The target is the SHSP domain-containing protein from Carboxydothermus, possibly one domain of it: MRRFDPFREVLDLNRLFAEAFAPIGRGVSIPRVDILDEGDEILVKAELPGIEDKNQIELYVQKDHLIIKGQVKDEMEARNDKIYRKEIFAGSFERVVYLPVEVEPAKATAEYKNGILNIRLKKAQDNLRGFKVDIQ
The binder is a 93-residue minibinder, and this is the starting design: SIPNFKEEVVDSKGNVWTFLEIFNMIEDFYYKGVEGVTQEELKLFQDILKSMSPEQFERFLDAAALYLKRSLQFSEEDTQQIVNFIKKMRAAN

Backbone model:
């Protein structure tokens, strides 16, 4: 006695998702980022705890993306038999962050504070507003 | 040159999505995982994919592969796994 008809089987979206993502698992990209709209600027906040020397971080900005690369030192190095749980990232990273609007790379600024790299990007002038057209 | 991540898709309800916004949905799926993603989210994703022309879908796949590797830091193997998932989602009923 069969509980389903194999000729009438319909693919379940949840099954397709599970088949693809279960082997990969879940996670986050490193560094984790937020992108905030602040009017004429956007603010990109990258979570980068454990930076002792700002030379550990390289930031490159282009008109439509930025690249964050660097290294976070592993404070628990050589203690593998003493670890009950390890979820904190350590190691090298390189992430490309694509921007929702074009920016002016030469005006970018960055500040590292409290484990967050704060990147301020000036929106390109044409993205802020168009020219007003006078009606004749 | 970077694929056009600002290219727009109009879903069946008239909502407008850029490719980048769709990639953000994929990133959210990765964060939430199998137990966290709802059927309604998957249906919305499927509707967006089905709303693309075949030519737009090919551009979307190319852009998605780049985003998966560079922004989500997936290996080539995991990238292909997700690209195949996208294809299956568009094709499913």
């Amino acid at each position: 006695m069969r509980r389903f008809d194999p000729f009438r089987e319909v693919l379940d979206l949840n099954r397709l998702f599970a088949e693809a993502f279960a082997p990969i698992g879940r996670g986050v990209s490193i560094p984790r980022v937020d992108i905030l709209d602040e009017g004429d600027e956007i603010l990109v906040k990258a979570e980068l705890p454990g930076i002792e020397d700002k030379n550990q971080i390289e930031l490159y900005v282009q008109k439509d993306h930025l690249i964050i690369k660097g290294q976070v030192k592993d404070e628990m190095e050589a203690r593998n038999d003493k670890i009950y749980r390890k979820e904190i990232f350590a190691g090298s990273f390189e992430r490309v962050v694509y921007l929702p609007v074009e920016v002016e790379p030469a005006k970018a600024t960055a500040e590292y504070k409290n484990g967050i790299l704060n990147i301020r990007l000036k929106k390109a002038q044409d993205n802020l507003r168009g020219f007003k057209v006078d009606i004749q | 040159s970077i694929p056009n991540f600002k290219e727009e898709v109009v879903d069946s309800k008239g909502n407008v999505w850029t490719f980048l916004e769709i990639f953000n949905m994929i990133e959210d799926f990765y964060y939430k995982g199998v137990e966290g993603v709802t059927q309604e989210e998957l249906k919305l994703f499927q509707d967006i994919l089905k709303s693309m022309s075949p030519e737009q879908f090919e551009r979307f796949l190319d852009a998605a592969a780049l985003y998966l590797k560079r922004s989500l830091q997936f290996s080539e193997e995991d990238t292909q796994q997700i690209v195949n998932f996208i294809k299956k989602m568009r094709a499913a009923n």

The binder is a small helical bundle that sits on three connected parts of the target. The first is a greasy helical stretch, from L13 through F17 and F21 to I24. The second is the loop that follows it, G25 to R32, and the third is a strand, E94 to Y98, that runs on into L99 and P100. In the starting model, the binder's F85, I82 and V34 cover the helical stretch, its Y30 and Y31 lie along the loop, and its R70, S71 and Q73 hydrogen-bond along the strand. Everything below, structures and changes in binding alike, was computed; none of it was measured.

The first variant combined T38E, F85Y and M89F. It ranked far worse than the starting design, which stayed the best design so far. Binder F85 had been buried against the target's L16, F17, A20 and F21, and Y85 lost F21. M89 had touched L13 and L16, and F89 kept only L13. T38, in a loop, lost a marginal contact with N14. Further away, binder Y30 lost its backbone hydrogen bond to G27. With three edits at once, the drop can't be pinned on any one of them.

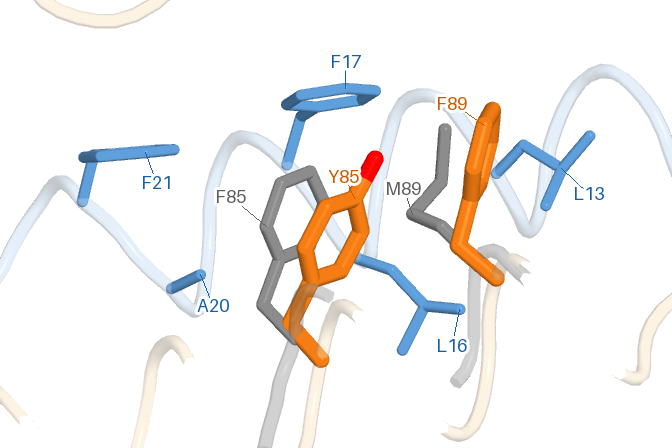
Close-up of F85Y and M89F, with the old side chains in gray, the new ones in orange and the target's L13, L16, F17, A20 and F21 in blue. Dashes in these pictures mark polar contacts in a single prediction; the text follows the consensus of the predictions, so the two can differ.

The next variant took the starting design and made Y31M, G33D and I82P. Predicted binding was greatly reduced, so the starting design was kept again. Y31 had contacted the target's V28 and hydrogen-bonded to R26 through its backbone, and M31 held neither. D33 lost G33's faint contacts with F17 and R26. I82, in helix 4, had sat against F21 and I24, while P82 touched A20 and F21. Proline disrupts helices, which may have contributed, but the edits weren't separated.

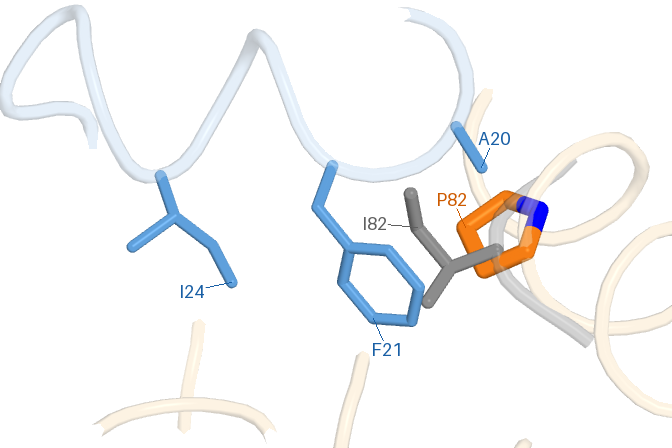
Close-up of I82P, with the target's A20, F21 and I24.

Y31E, Q81V and F85Y came next, again on the starting design. This variant ranked better and became the best design so far. E31 kept the backbone hydrogen bond to the target's R26 and the contact with V28, and added a salt bridge with R32, a natural pairing of opposite charges. V81 gave up Q81's side-chain hydrogen bond to the backbone of E19 but stayed against A20 and I24. Y85 kept all four of F85's contacts. The new salt bridge is a plausible contributor, though the gain belongs to the trio.

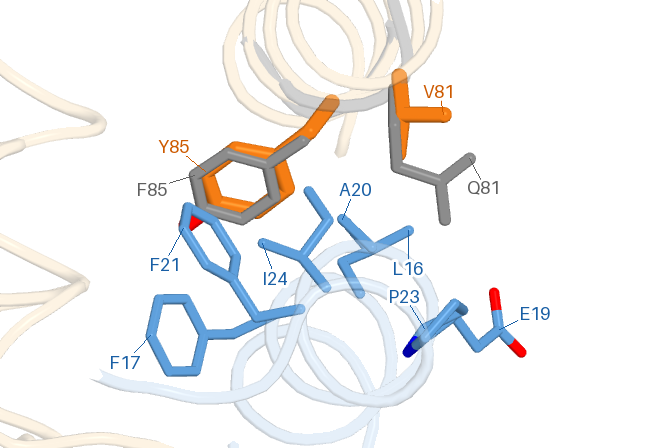
Close-up of F85Y and Q81V, with the target's L16, F17, E19, A20, F21, P23 and I24.

On that new best design, K88H was tried alone. It is predicted to be strongly damaging, and K88 was retained. K88 sits in helix 4, where it had lain against the target's L16; H88 only grazed that residue. Binder Y30 also lost its backbone hydrogen bond to G27 and its contact with V28, and L42 let go of L13. Lysine's long, flexible chain may suit this edge better than a shorter ring, but one local contact hardly accounts for so large a drop.

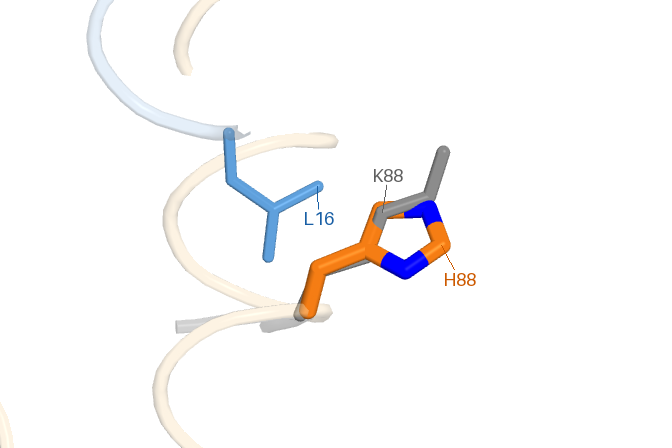
Close-up of K88H, with the target's L16.

Another variant carried K6L, Y30I and Q73G. It ranked far worse, and the best design so far didn't change. The model was too uncertain for the new contacts to be read, so only what was at stake can be described. K6 had brushed P100, V101 and E102 on the target. Y30 had covered G25, R26, G27 and V28. Q73's side chain had hydrogen-bonded to the backbone of I30 and E94, which glycine, having no side chain, cannot do. How much each edit cost is unknown.

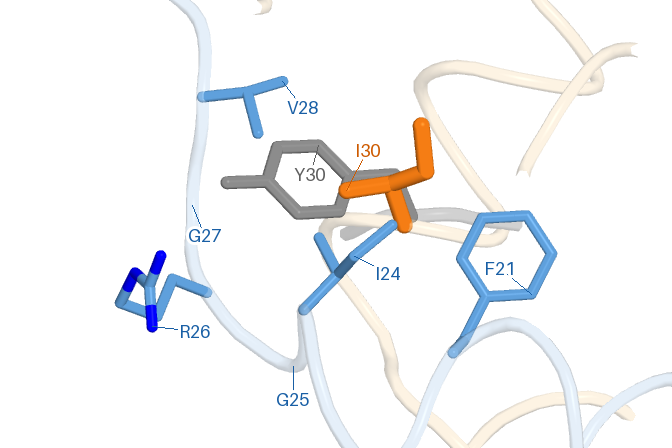
Close-up of Y30I, with the target's F21, I24, G25, R26, G27 and V28.

Q39R was a single edit in helix 2, and it left predicted binding about the same, so it wasn't carried forward. Q39 had no steady contact with the target. R39 reached V10, but a charged side chain resting on a small greasy one probably offers little.

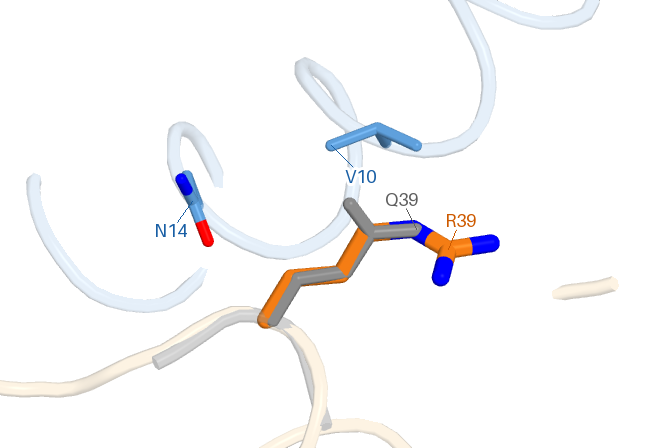
Close-up of Q39R, with the target's V10 and N14.

M89F then came back, this time alone and on the current best design. The variant is expected to be a much weaker binder, and M89 stayed. Locally the edit looks attractive: M89 had touched only L13, while F89 reached L13, L16 and F17. Elsewhere, though, binder L20 lost P100, and Y30 lost both V28 and its backbone hydrogen bond to G27. Perhaps the bulkier, stiffer ring fits only at the expense of the rest of the interface.

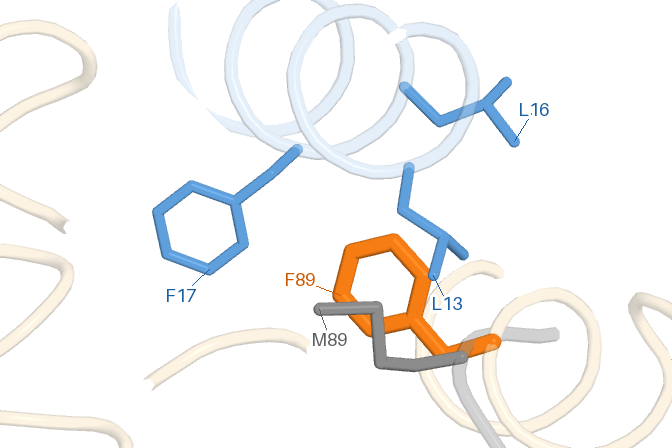
Close-up of M89F, with the target's L13, L16 and F17.

The following variant joined F29Y, R70S and Y85K. The modelled interaction became far weaker, and none of the three was adopted. Y29 still touched the target's F17. S70 kept its backbone hydrogen bond and contact with V96, and gained a hydrogen bond to Y98. The visible loss was at 85, where K85 left L16, F17 and F21 and touched only E19 and A20. A charged side chain is poorly suited to a greasy pocket, which makes Y85K the likeliest culprit, though it was never tested alone.

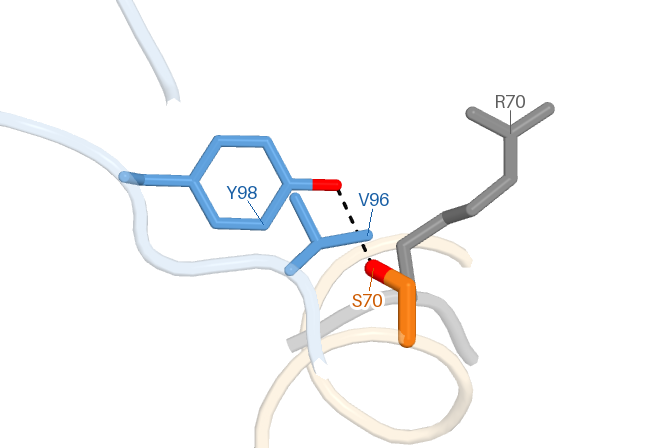
Close-up of R70S, with the target's V96 and Y98.

Y30M, made alone on the best design so far, is predicted to be severely damaging, so Y30 remained. The tyrosine had lain along the target's G25, R26, G27 and V28, with a backbone hydrogen bond to G27. M30 turned up against F21 instead, with a backbone hydrogen bond to R26. Its neighbors suffered too: binder E27 lost its salt bridge with R95, and E31 lost its contacts with R26 and V28. Methionine is greasy but lacks the broad aromatic ring that seems to suit this loop.

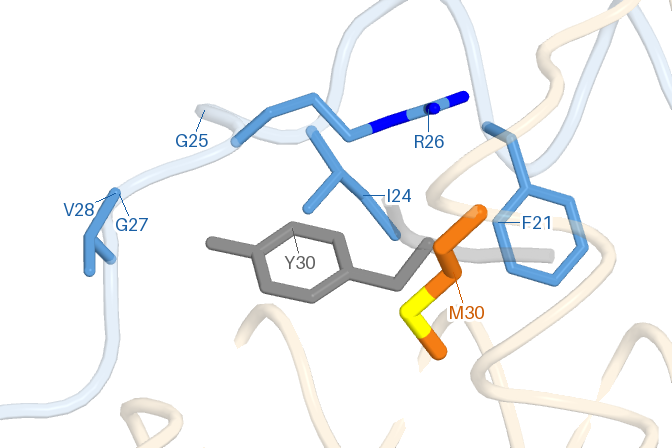
Close-up of Y30M, with the target's F21, I24, G25, R26, G27 and V28.

Y30M appeared again with E27Q and Q39S. This variant also ranked far worse than the best design so far, which was left as it was. M30 touched only F21. Q27, which has no charge, could not keep E27's salt bridge with the target's R95 and merely brushed it. S39 picked up a hydrogen bond to N14. Since Y30M was already as harmful alone, this result shows only that the other two edits didn't rescue it.

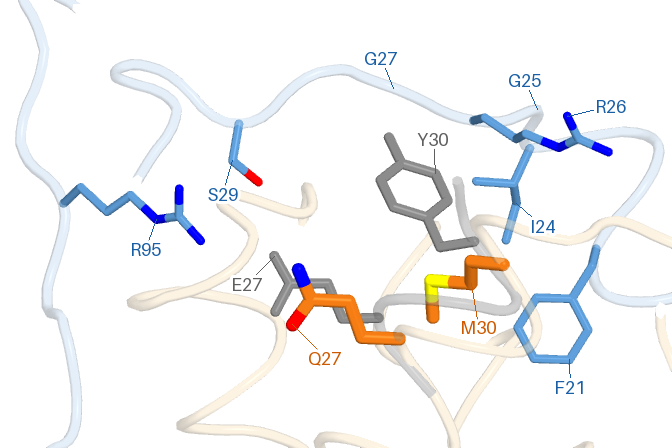
Close-up of Y30M and E27Q, with the target's F21, I24, G25, R26, G27, S29 and R95.

L72M, a single edit in helix 3, improved predicted binding and was carried forward. Its own contacts don't show why: L72's backbone had hydrogen-bonded to the target's S29, and M72 only skimmed that residue. The gains were nearby, where binder E27 now hydrogen-bonded to S29 and L66 settled against Y98. Methionine's flexibility may have allowed that adjustment, but this is a guess.

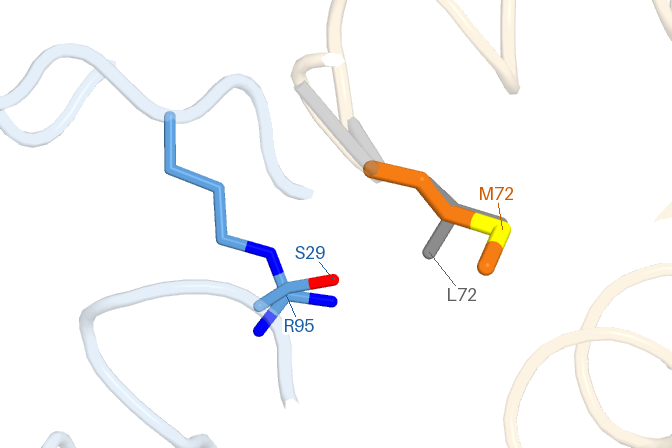
Close-up of L72M, with the target's S29 and R95.

With M72 in place, E31T, R70I and Y85L were made together. Predicted binding fell sharply, and the design with M72 remained the best. T31 kept the target's R26 and V28 but lost the backbone hydrogen bond to G27 and, having no charge, the salt bridge with R32. I70 lost R70's backbone hydrogen bond to V96 and kept only a trace of Y98. L85 still touched L16, F17, A20 and F21. The contacts point toward 31 and 70 rather than 85, without settling it.

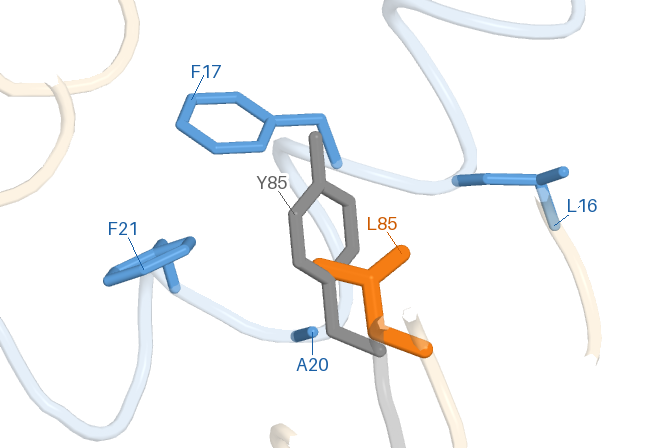
Close-up of Y85L, with the target's L16, F17, A20 and F21.

L42V, alone in helix 2, made the design rank worse, a plain loss rather than a collapse, and L42 was kept. L42 had filled the space between the target's L13, N14 and F17, whereas V42 reached only L13. Valine is greasy too, so the likely problem is its shorter side chain.

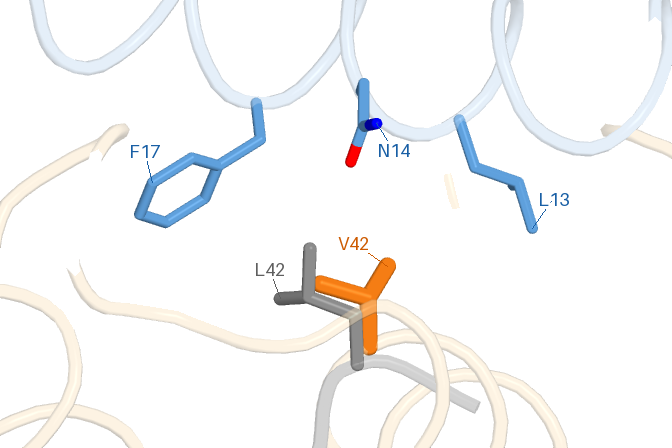
Close-up of L42V, with the target's L13, N14 and F17.

Position 72 was then revisited with M72F. The variant is expected to bind far more weakly, so methionine stayed. F72 skimmed S29 just as M72 had, so the direct contact explains nothing. The losses lay around it: binder L20 from L99, L66 from Y98 and F74 from I24. A bulky ring may crowd this spot.

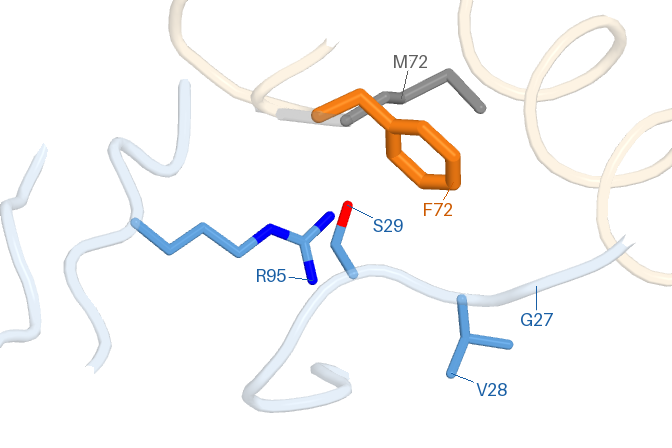
Close-up of M72F, with the target's G27, V28, S29 and R95.

N93D changed the binder's last residue, and predicted binding was essentially unchanged, so N93 was kept. Neither side chain had a steady contact with the target, so an added negative charge there had little to act on.

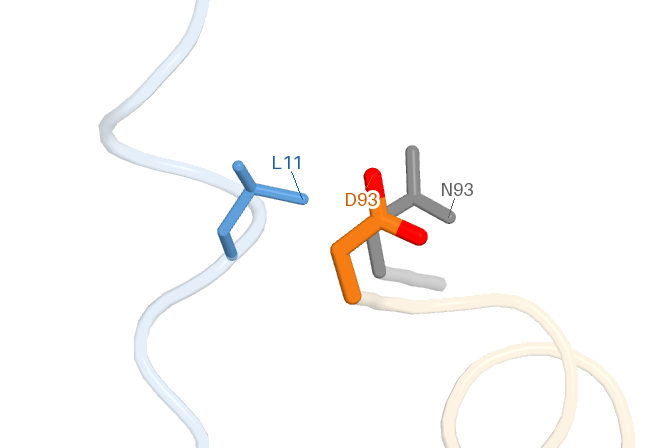
Close-up of N93D, with the target's L11.

Y67R, in helix 3, was also made alone. It ranked far worse, and Y67 stayed. The tyrosine had rested against the target's Y98. The model gave no reliable placement for R67, so its contacts can't be compared, but swapping an aromatic side chain for a charged one probably forfeits that ring-to-ring contact.

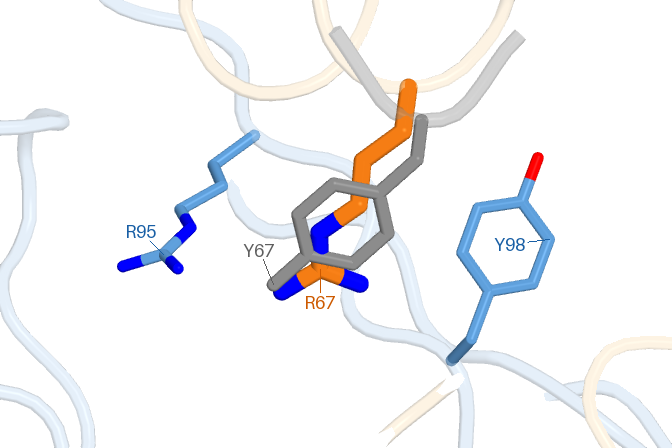
Close-up of Y67R, with the target's R95 and Y98.

The overall best design is therefore the start plus Y31E, L72M, Q81V and F85Y, and it is predicted to bind better than the start: SIPNFKEEVVDSKGNVWTFLEIFNMIEDFYEKGVEGVTQEELKLFQDILKSMSPEQFERFLDAAALYLKRSMQFSEEDTQVIVNYIKKMRAAN

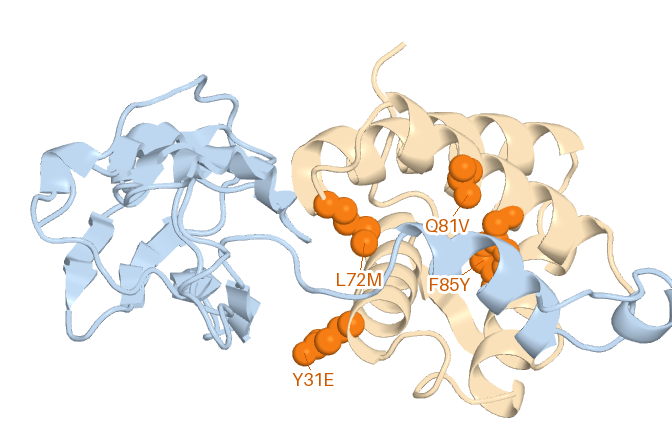
The whole final complex, with the target in pale blue, the binder in pale orange and the side chains that differ from the start as orange spheres.

So what does this target seem to want? The predictions favor a greasy, well-fitted face against its helical stretch. At binder position 85, an aromatic side chain that reaches L16, F17, A20 and F21 is the safe choice. Tyrosine was part of an improved design, lysine looks unsuitable, and leucine is unresolved because it was only tried in company. Position 42 favors leucine over the shorter valine. Position 89 favors methionine over phenylalanine, even though the ring makes more local contacts, and 88 favors lysine over histidine.

Along the G25 to R32 loop, keep tyrosine at 30; methionine alone was strongly damaging there. Glutamate at 31 is a sensible partner for R32, and glutamate at 27 for R95, although neither was tested by itself. By the strand, 67 wants tyrosine against Y98 rather than arginine, and 72 favors methionine over both leucine and phenylalanine, for reasons the contacts leave unclear. Leaving R70 and Q73 alone is prudent, since they hydrogen-bond along the strand and loop, but the edits there were never isolated.

Avoid putting charge into the greasy pocket, avoid bulky rings where the fit is already tight, and don't judge an edit by its local contacts alone. Positions 39 and 93 tolerated the single edits tried there, so they look like places to adjust other properties, not to gain binding.